# Mutations at the interface of a topoisomerase minibinder

The target was a bacterial topoisomerase.

Target sequence: MPTKRSGPLVGKCPKCGNNIVLKKSFYGCSNYPECTFTLAEHFRKKKLTKTNVKELLEGKETLVKGIKTKDRKSYNAVVKIGEKGYIDFIYV

Starting minibinder: SPMEELLFSLAKPFFGQMGVSEDKIDRMAKIAKKLIKVIKKYDDEDEAKKAAAKLAKKLAKENGFSDDDVEIMIEAAKFLAKVYFEMKS

The predicted pose of the binder on its target:
């Protein structure tokens, strides 16, 4: 039986193709230090779901629901990982 | 170094996630490089956070950033220190 895992398998790194794992505070590439690709757990303070992360790593658009504005309102956004490795808005 | 590359790869997305305009991100990233170097000098996470936050506030103010952007730089300093000690341990 496996004893414990602190970084479960999440998907493939879009930069190098190796596994992405969840660390305590971020998603990192298992090919570290050869690959330093990372992905934050949150987009605009909204925690990305497992589905969001999987879709982002596959190079797909993903829907992030419930992003809060300064006016205490919320909105949804369709996003993807852009060429610079940032999360880009596709549409709101 | 790979650690510095990892921390730097998180800094720019952090600024973008907080709503910093793209024209400011490169300027803030230069400060983040200095923050990473300071963080690495400490063996204690809390001391690293304090030192990095102090430097972030100082450098952001000296470079003419708004109060809102100064606060973003302070939060970035704390986040980078947290990640550094996570990866170091």
């Amino acid at each position: 039986m496996p004893t414990k895992r602190s970084g479960p398998l999440v998907g493939k790194c879009p930069k190098c193709g190796n596994n992405i794992v969840l660390k305590k505070s971020f998603y990192g590439c298992s090919n570290y230090p050869e690959c330093t690709f990372t992905l934050a757990e949150h987009f605009r303070k909204k925690k990305l779901t497992k589905t969001n992360v999987k879709e982002l790593l596959e190079g797909k658009e993903t829907l992030v629901k419930g992003i809060k504005t300064k006016d205490r309102k919320s909105y949804n956004a369709v996003v993807k990982i852009g060429e610079k490795g940032y999360i880009d808005f596709i549409y709101v | 170094s790979p650690m510095e590359e990892l921390l730097f790869s998180l800094a720019k997305p952090f600024f973008g996630q907080m709503g910093v305009s793209e024209d400011k991100i490169d300027r803030m990233a230069k400060i983040a490089k200095k923050l990473i170097k300071v963080i690495k000098k400490y063996d204690d996470e809390d001391e690293a956070k304090k030192a990095a936050a102090k430097l972030a506030k100082k450098l952001a103010k000296e470079n003419g950033f708004s109060d809102d952007d100064v606060e973003i730089m302070i939060e970035a300093a704390k986040f980078l220190a947290k990640v550094y000690f996570e990866m170091k341990s």

All structures and outcomes described here were computed, and none was checked by experiment.

## Helices 1 and 4 along the target's loops

The first design carried E86K, and computed binding fell sharply. The binder's Glu86, on helix 4, had rested against target Lys24 and hydrogen-bonded to the backbone and side chain of Ser25. Lysine cannot accept those bonds and brings a like charge near Lys24, which may explain why the mutant could not be placed reliably.

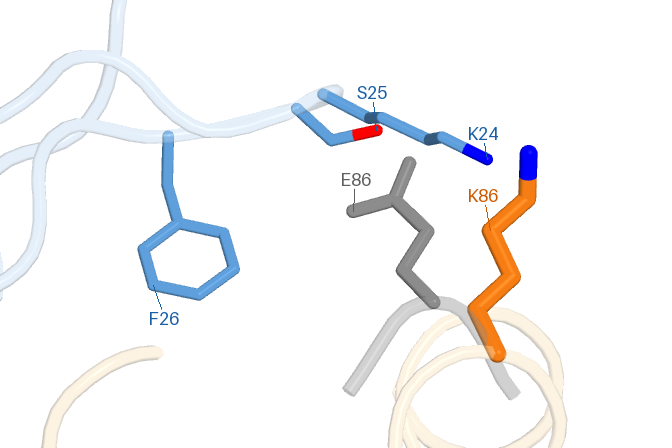
E86K beside target Lys24, Ser25 and Phe26, with the old side chain gray, the new one orange and the target's residues blue. Each close-up shows one of several predicted models, with close polar atoms joined by dashes; the text counts only contacts that most of the models share.

L6F+E86Q was disfavored relative to the start. Binder Leu6 had nestled among target Phe26, Tyr32, Thr36 and Thr38. Phenylalanine might crowd that site, and glutamine removed the charge at position 86, but without a trustworthy pose or single mutants, the blame could not be divided.

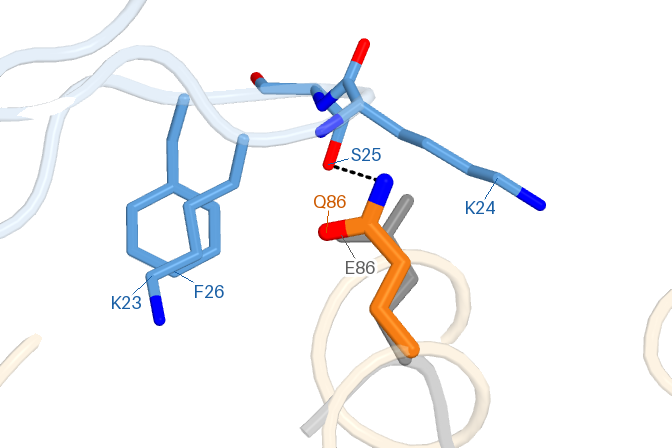
E86Q with target Lys23, Lys24, Ser25 and Phe26.

With E5Q+E86K, computed binding dropped steeply. Binder Glu5 had leaned on target Thr36, and the mutant's contacts were too uncertain to read. E86K alone had produced a large loss, so this said little about Gln5.

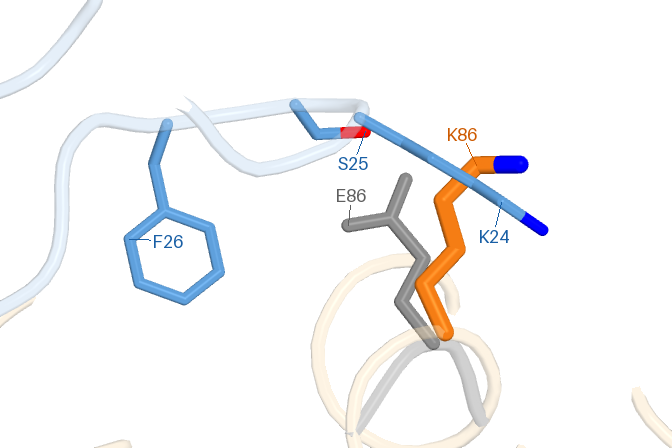
E86K, laid onto the earlier pose, near target Lys24, Ser25 and Phe26.

P2R+F14Y was favored by the calculation and became the current lead. Like the proline, binder Arg2 lay against target Tyr32 and Pro33, but it also reached Glu34 and hydrogen-bonded to the backbone of Pro33 and Glu34. Binder Met3 lost its backbone bond to target Tyr32. Neither ring at position 14 touched the target steadily, making arginine the likelier contributor, though the two were not separated.

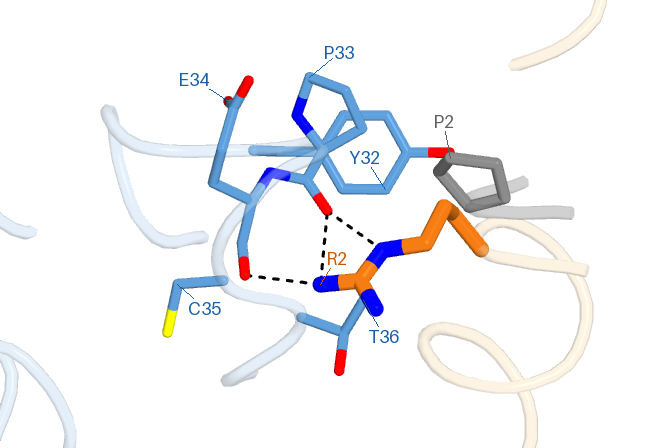
P2R beside the target stretch from Tyr32 to Thr36.

R2I lowered computed binding relative to this new lead. Isoleucine kept only the contact with target Tyr32, and its short hydrocarbon side chain could not replace arginine's hydrogen bonds. Losing the hold on target Pro33 and Glu34 probably contributed.

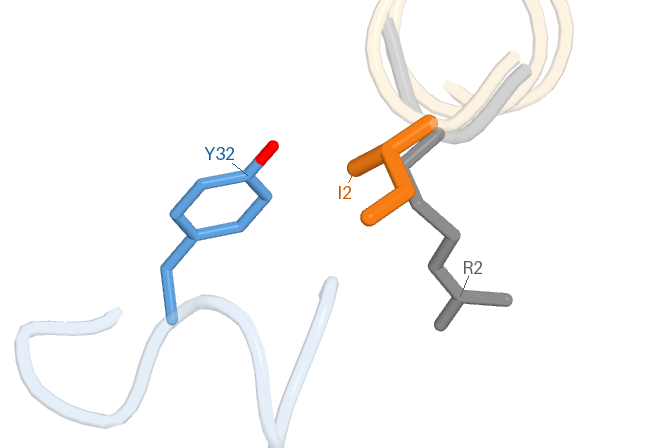
R2I at target Tyr32, with the old binder laid onto the new pose.

## Helix 4 and its neighbors

F79I was computed to be unfavorable. The ring of binder Phe79 had met target Ser25 and Ala40, whereas isoleucine made no lasting contact. The position seemed to need reach as well as hydrophobicity.

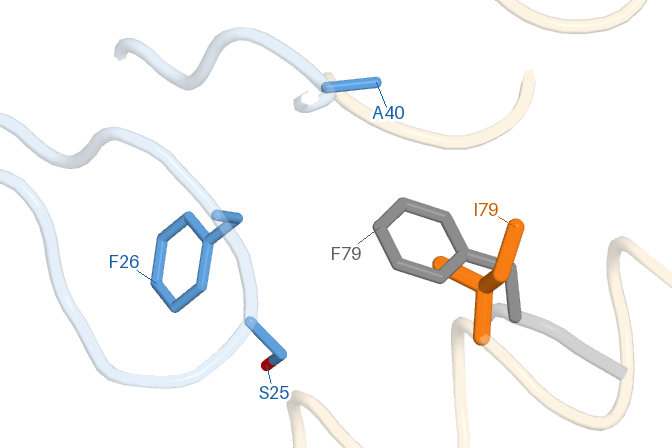
F79I with target Ser25, Phe26 and Ala40.

The calculation disfavored E22V+E75F. Binder Glu22 had grazed target Lys84, and binder Glu75 had lain against target Lys45. Neither replacement stayed in contact, suggesting that acids suited these basic surroundings better than hydrophobic groups did.

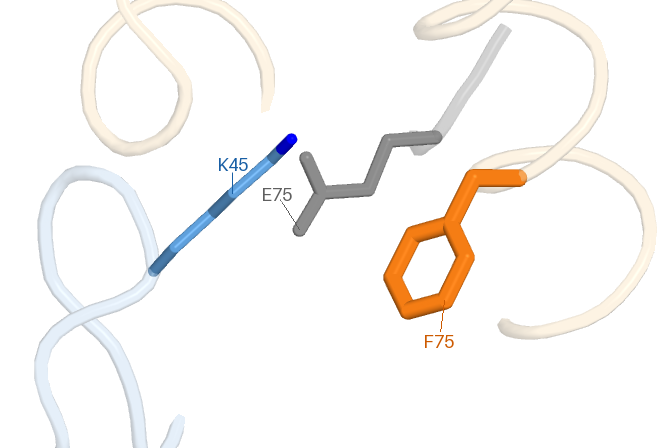
E75F near target Lys45.

M18A+M87R sent computed binding far down. Binder Met18 had only brushed target Arg44, while Met87 had sat against the target's Phe26 and Tyr32 rings. Forcing a charge into that aromatic patch was a plausible cause, although no dependable pose emerged and the alanine could have contributed.

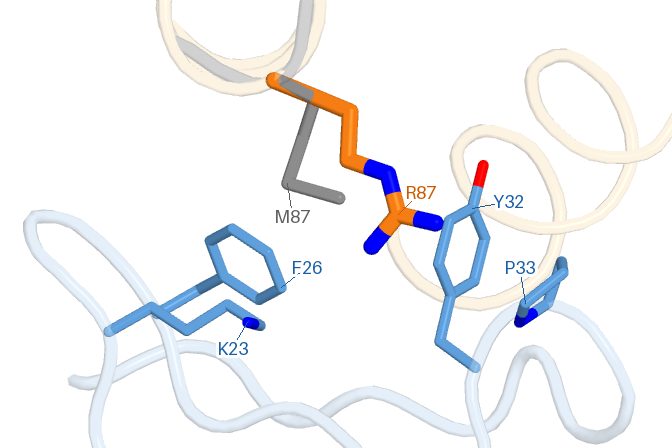
M87R, laid onto the earlier pose, among target Lys23, Phe26, Tyr32 and Pro33.

## Helix 1 from target Tyr32 to Tyr86

R2Y+K12I was disfavored by the calculation. Binder Tyr2 still touched target Tyr32 and Pro33, but without arginine's hydrogen bonds. Binder Ile12 stayed against target Tyr86 while giving up lysine's contact with Gly85 and its bond to the Lys84 backbone. Either mutation could have been responsible.

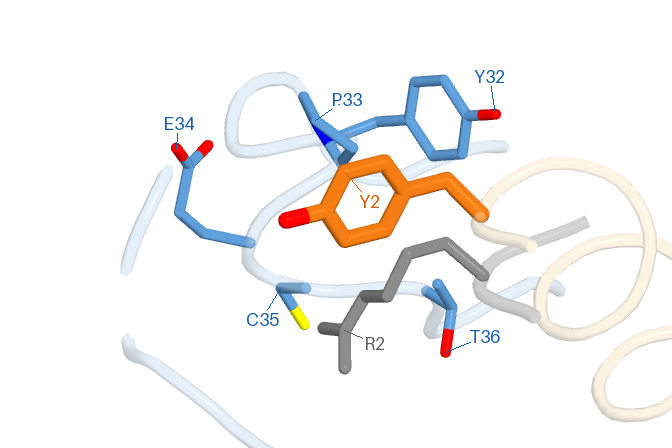
R2Y alongside target residues Tyr32 through Thr36.

K12W+F15Y left computed binding essentially unchanged. Binder Trp12 met target Tyr86 without bonding to Lys84, and binder Tyr15 lost the phenylalanine's contact with Tyr86. The broad indole may have offset those losses. The current lead was kept.

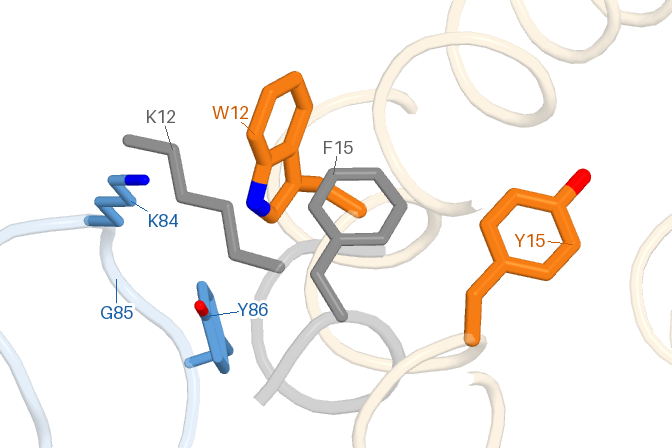
K12W+F15Y near target Lys84, Gly85 and Tyr86.

For R2D+M3I, computed binding went down. Both new residues bonded to target Tyr32 through their backbones, but arginine's bonds to target Pro33 and Glu34 were gone, and binder Leu6 and Ser9 let go of target Thr38. A short acid near Glu34 may also have been repelled.

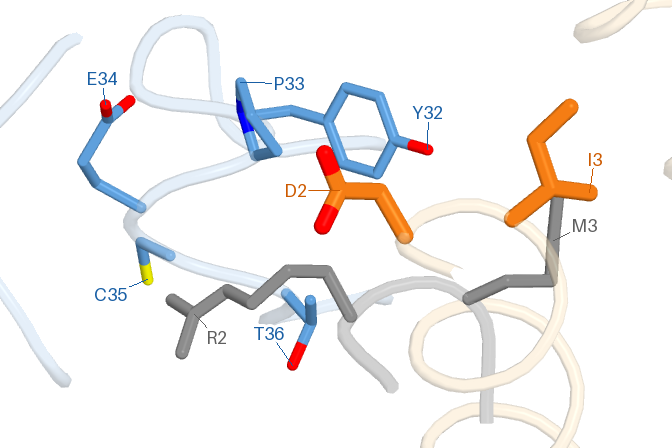
R2D+M3I beside target residues Tyr32 through Thr36.

## The target's Lys24–Ser25 loop

K82R+E86D was computed to be unfavorable. Binder Arg82 preserved lysine's contact with target Ser25, but Asp86 merely skimmed the loop, losing the hydrogen bonds to target Lys24 and Ser25. Aspartate is one methylene shorter than glutamate, so charge without reach appeared insufficient.

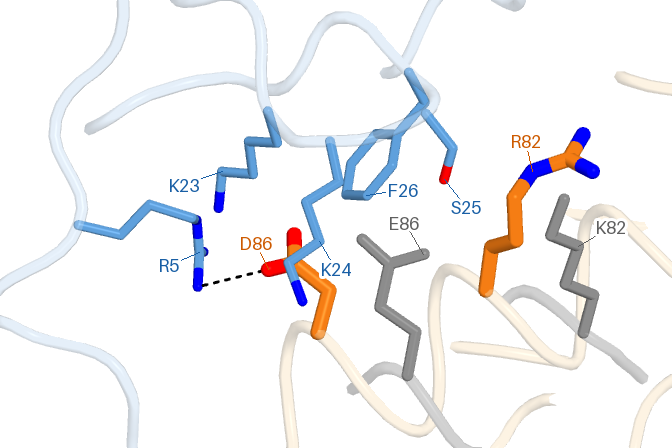
K82R+E86D with target Arg5 and Lys23 through Phe26.

E22G+E86Q reduced computed binding. The design had no reliable placement, so only the old contacts offered clues: binder Glu22 lightly touching target Lys84, and Glu86 bonded to the target loop. Glycine can loosen a helix, and a neutral amide generally accepts hydrogen bonds more weakly than a carboxylate.

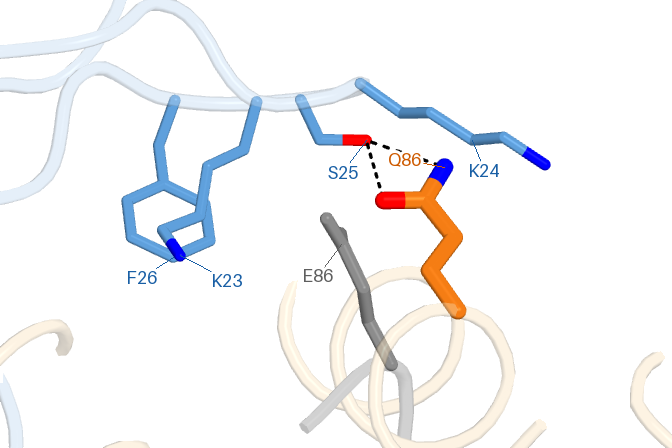
E86Q beside target residues Lys23 through Phe26.

## Helix 1 near the target strand, and the flanking loops

P13V+G16A raised computed binding greatly, and both mutations joined P2R+F14Y in the current lead. Binder Pro13 had touched target Ile87, as Gly16 had faintly. Now Val13 met target Leu39 and Tyr86, Ala16 also met Tyr86, and binder Gln17 gained a bond to the backbone of target Ala40. Proline and glycine both tend to destabilize helices, so the pair may have steadied helix 1 while improving its nonpolar fit. Their separate shares remained unknown.

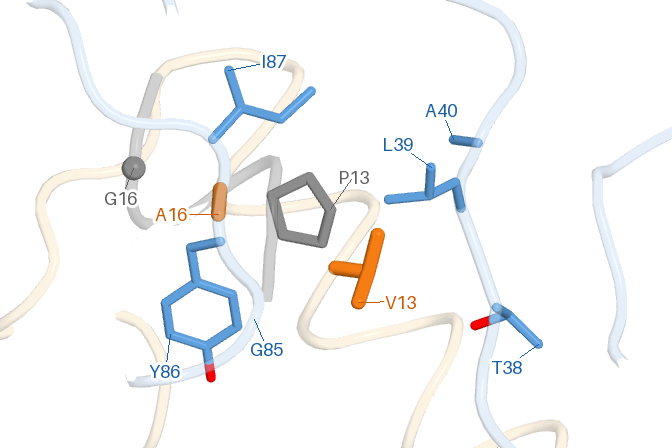
P13V+G16A between target Thr38–Ala40 and Gly85–Ile87.

On that background, E5F+E86K was strongly disfavored by the calculation. Binder Phe5 made fuller contact with target Thr36 than glutamate had, but Lys86 only rested on target Lys24, with the hydrogen bonds to the loop gone. The revised helix 1 apparently could not compensate.

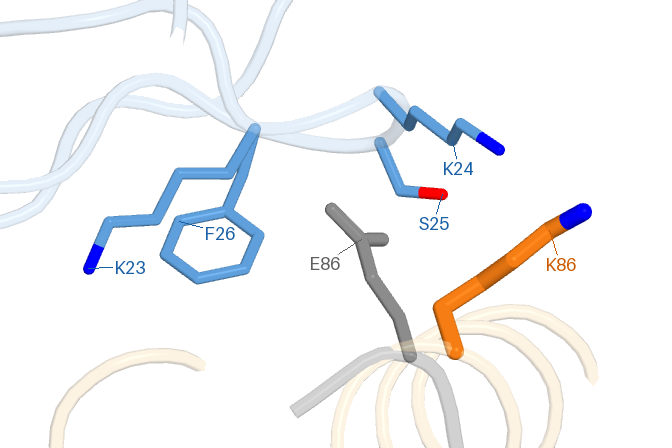
E86K with target Lys23, Lys24, Ser25 and Phe26.

Q17S+M18F brought computed binding down. Binder Gln17 had bonded to the backbone of target Ala40 and His42 and touched Ile87. Serine, presumably too short, lost these while keeping its contacts with Phe43 and Arg44. Binder Phe18 traded methionine's contact with target His42 for a backbone bond to Arg44.

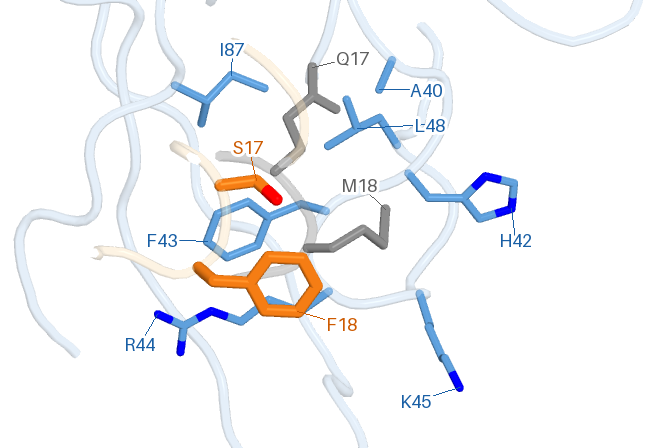
Q17S+M18F near target Ala40, His42, Phe43, Arg44 and Ile87.

L10S was computed to be unfavorable. Binder Leu10 had covered target Phe26 and Thr38, whereas serine hydrogen-bonded to Thr38 and left the ring. The new polar bond seemed a poor exchange for hydrophobic packing.

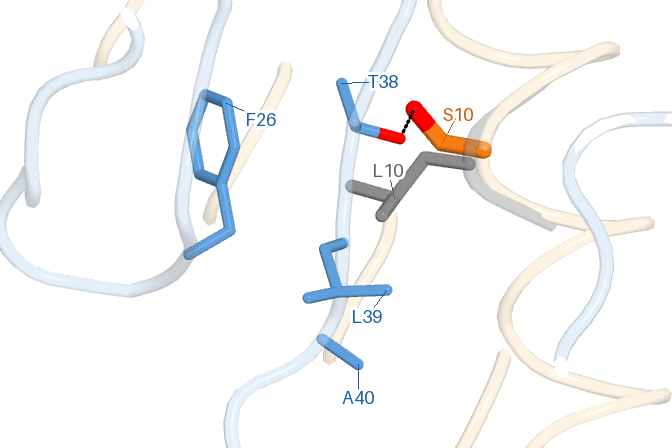
L10S among target Phe26, Thr38, Leu39 and Ala40.

## The interface near target Pro33 and Lys70

R2Y, this time alone, was favored by the calculation and entered the current lead. Binder Tyr2 lay against target Tyr32 and Pro33, giving up arginine's hydrogen bonds, while binder Met18 gained contact with target Arg44. An aromatic ring may fit that tyrosine and proline well, but the contacts did not clearly explain the gain. The earlier loss with R2Y+K12I could have reflected Ile12 or the older form of helix 1.

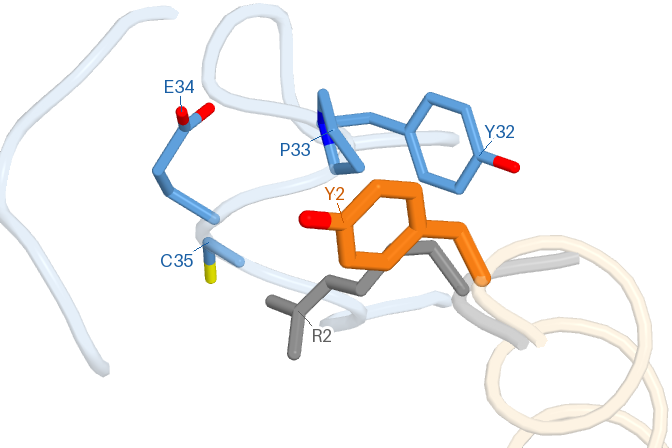
R2Y with target Tyr32, Pro33, Glu34 and Cys35.

With I25K+D68W, computed binding declined. Binder Lys25 lost isoleucine's contact with target Tyr86, and binder Trp68 merely lay against target Lys70, where aspartate had formed a salt bridge. Each mutation removed a chemically well-matched pairing, and either might account for the result.

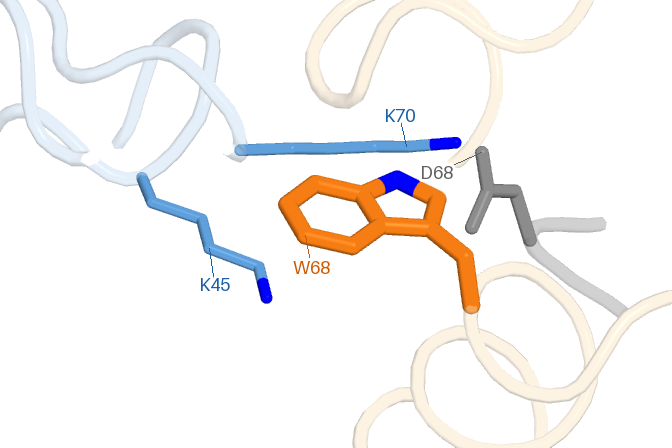
D68W near target Lys45 and Lys70.

## The whole interface

The best design carried P2Y+P13V+F14Y+G16A. Its computed binding was far above that of the start, and its interface was predicted with confidence.

Final sequence: SYMEELLFSLAKVYFAQMGVSEDKIDRMAKIAKKLIKVIKKYDDEDEAKKAAAKLAKKLAKENGFSDDDVEIMIEAAKFLAKVYFEMKS

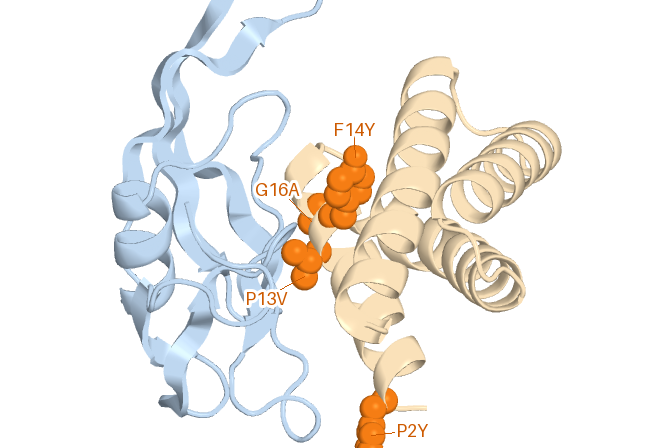
The final complex, with the target pale blue, the binder pale orange and side chains that differ from the start as orange spheres.

The predictions favored an interface carried by helices 1 and 4. On helix 4, the clearest preference was for glutamate at binder position 86, with the length and charge to engage target Lys24 and Ser25. Every design with lysine, glutamine or aspartate there was disfavored. Phe79 was preferred to isoleucine, and nonpolar Met87 appeared to suit the target's Phe26 and Tyr32.

On helix 1, the calculation favored hydrophobic Leu10 over target Phe26, and the compact Val13 and Ala16 pair against target Tyr86. Binder Gln17 seemed valuable for its reach to the target backbone. Position 2 did best with a large side chain, arginine or, in the final background, tyrosine.

The predictions argued against shortening these side chains or keeping the proline and glycine pair at 13 and 16. Less directly, since the evidence came from paired mutations, they also argued against putting a charge at binder positions 25 or 87, or removing the acids facing the target's lysines.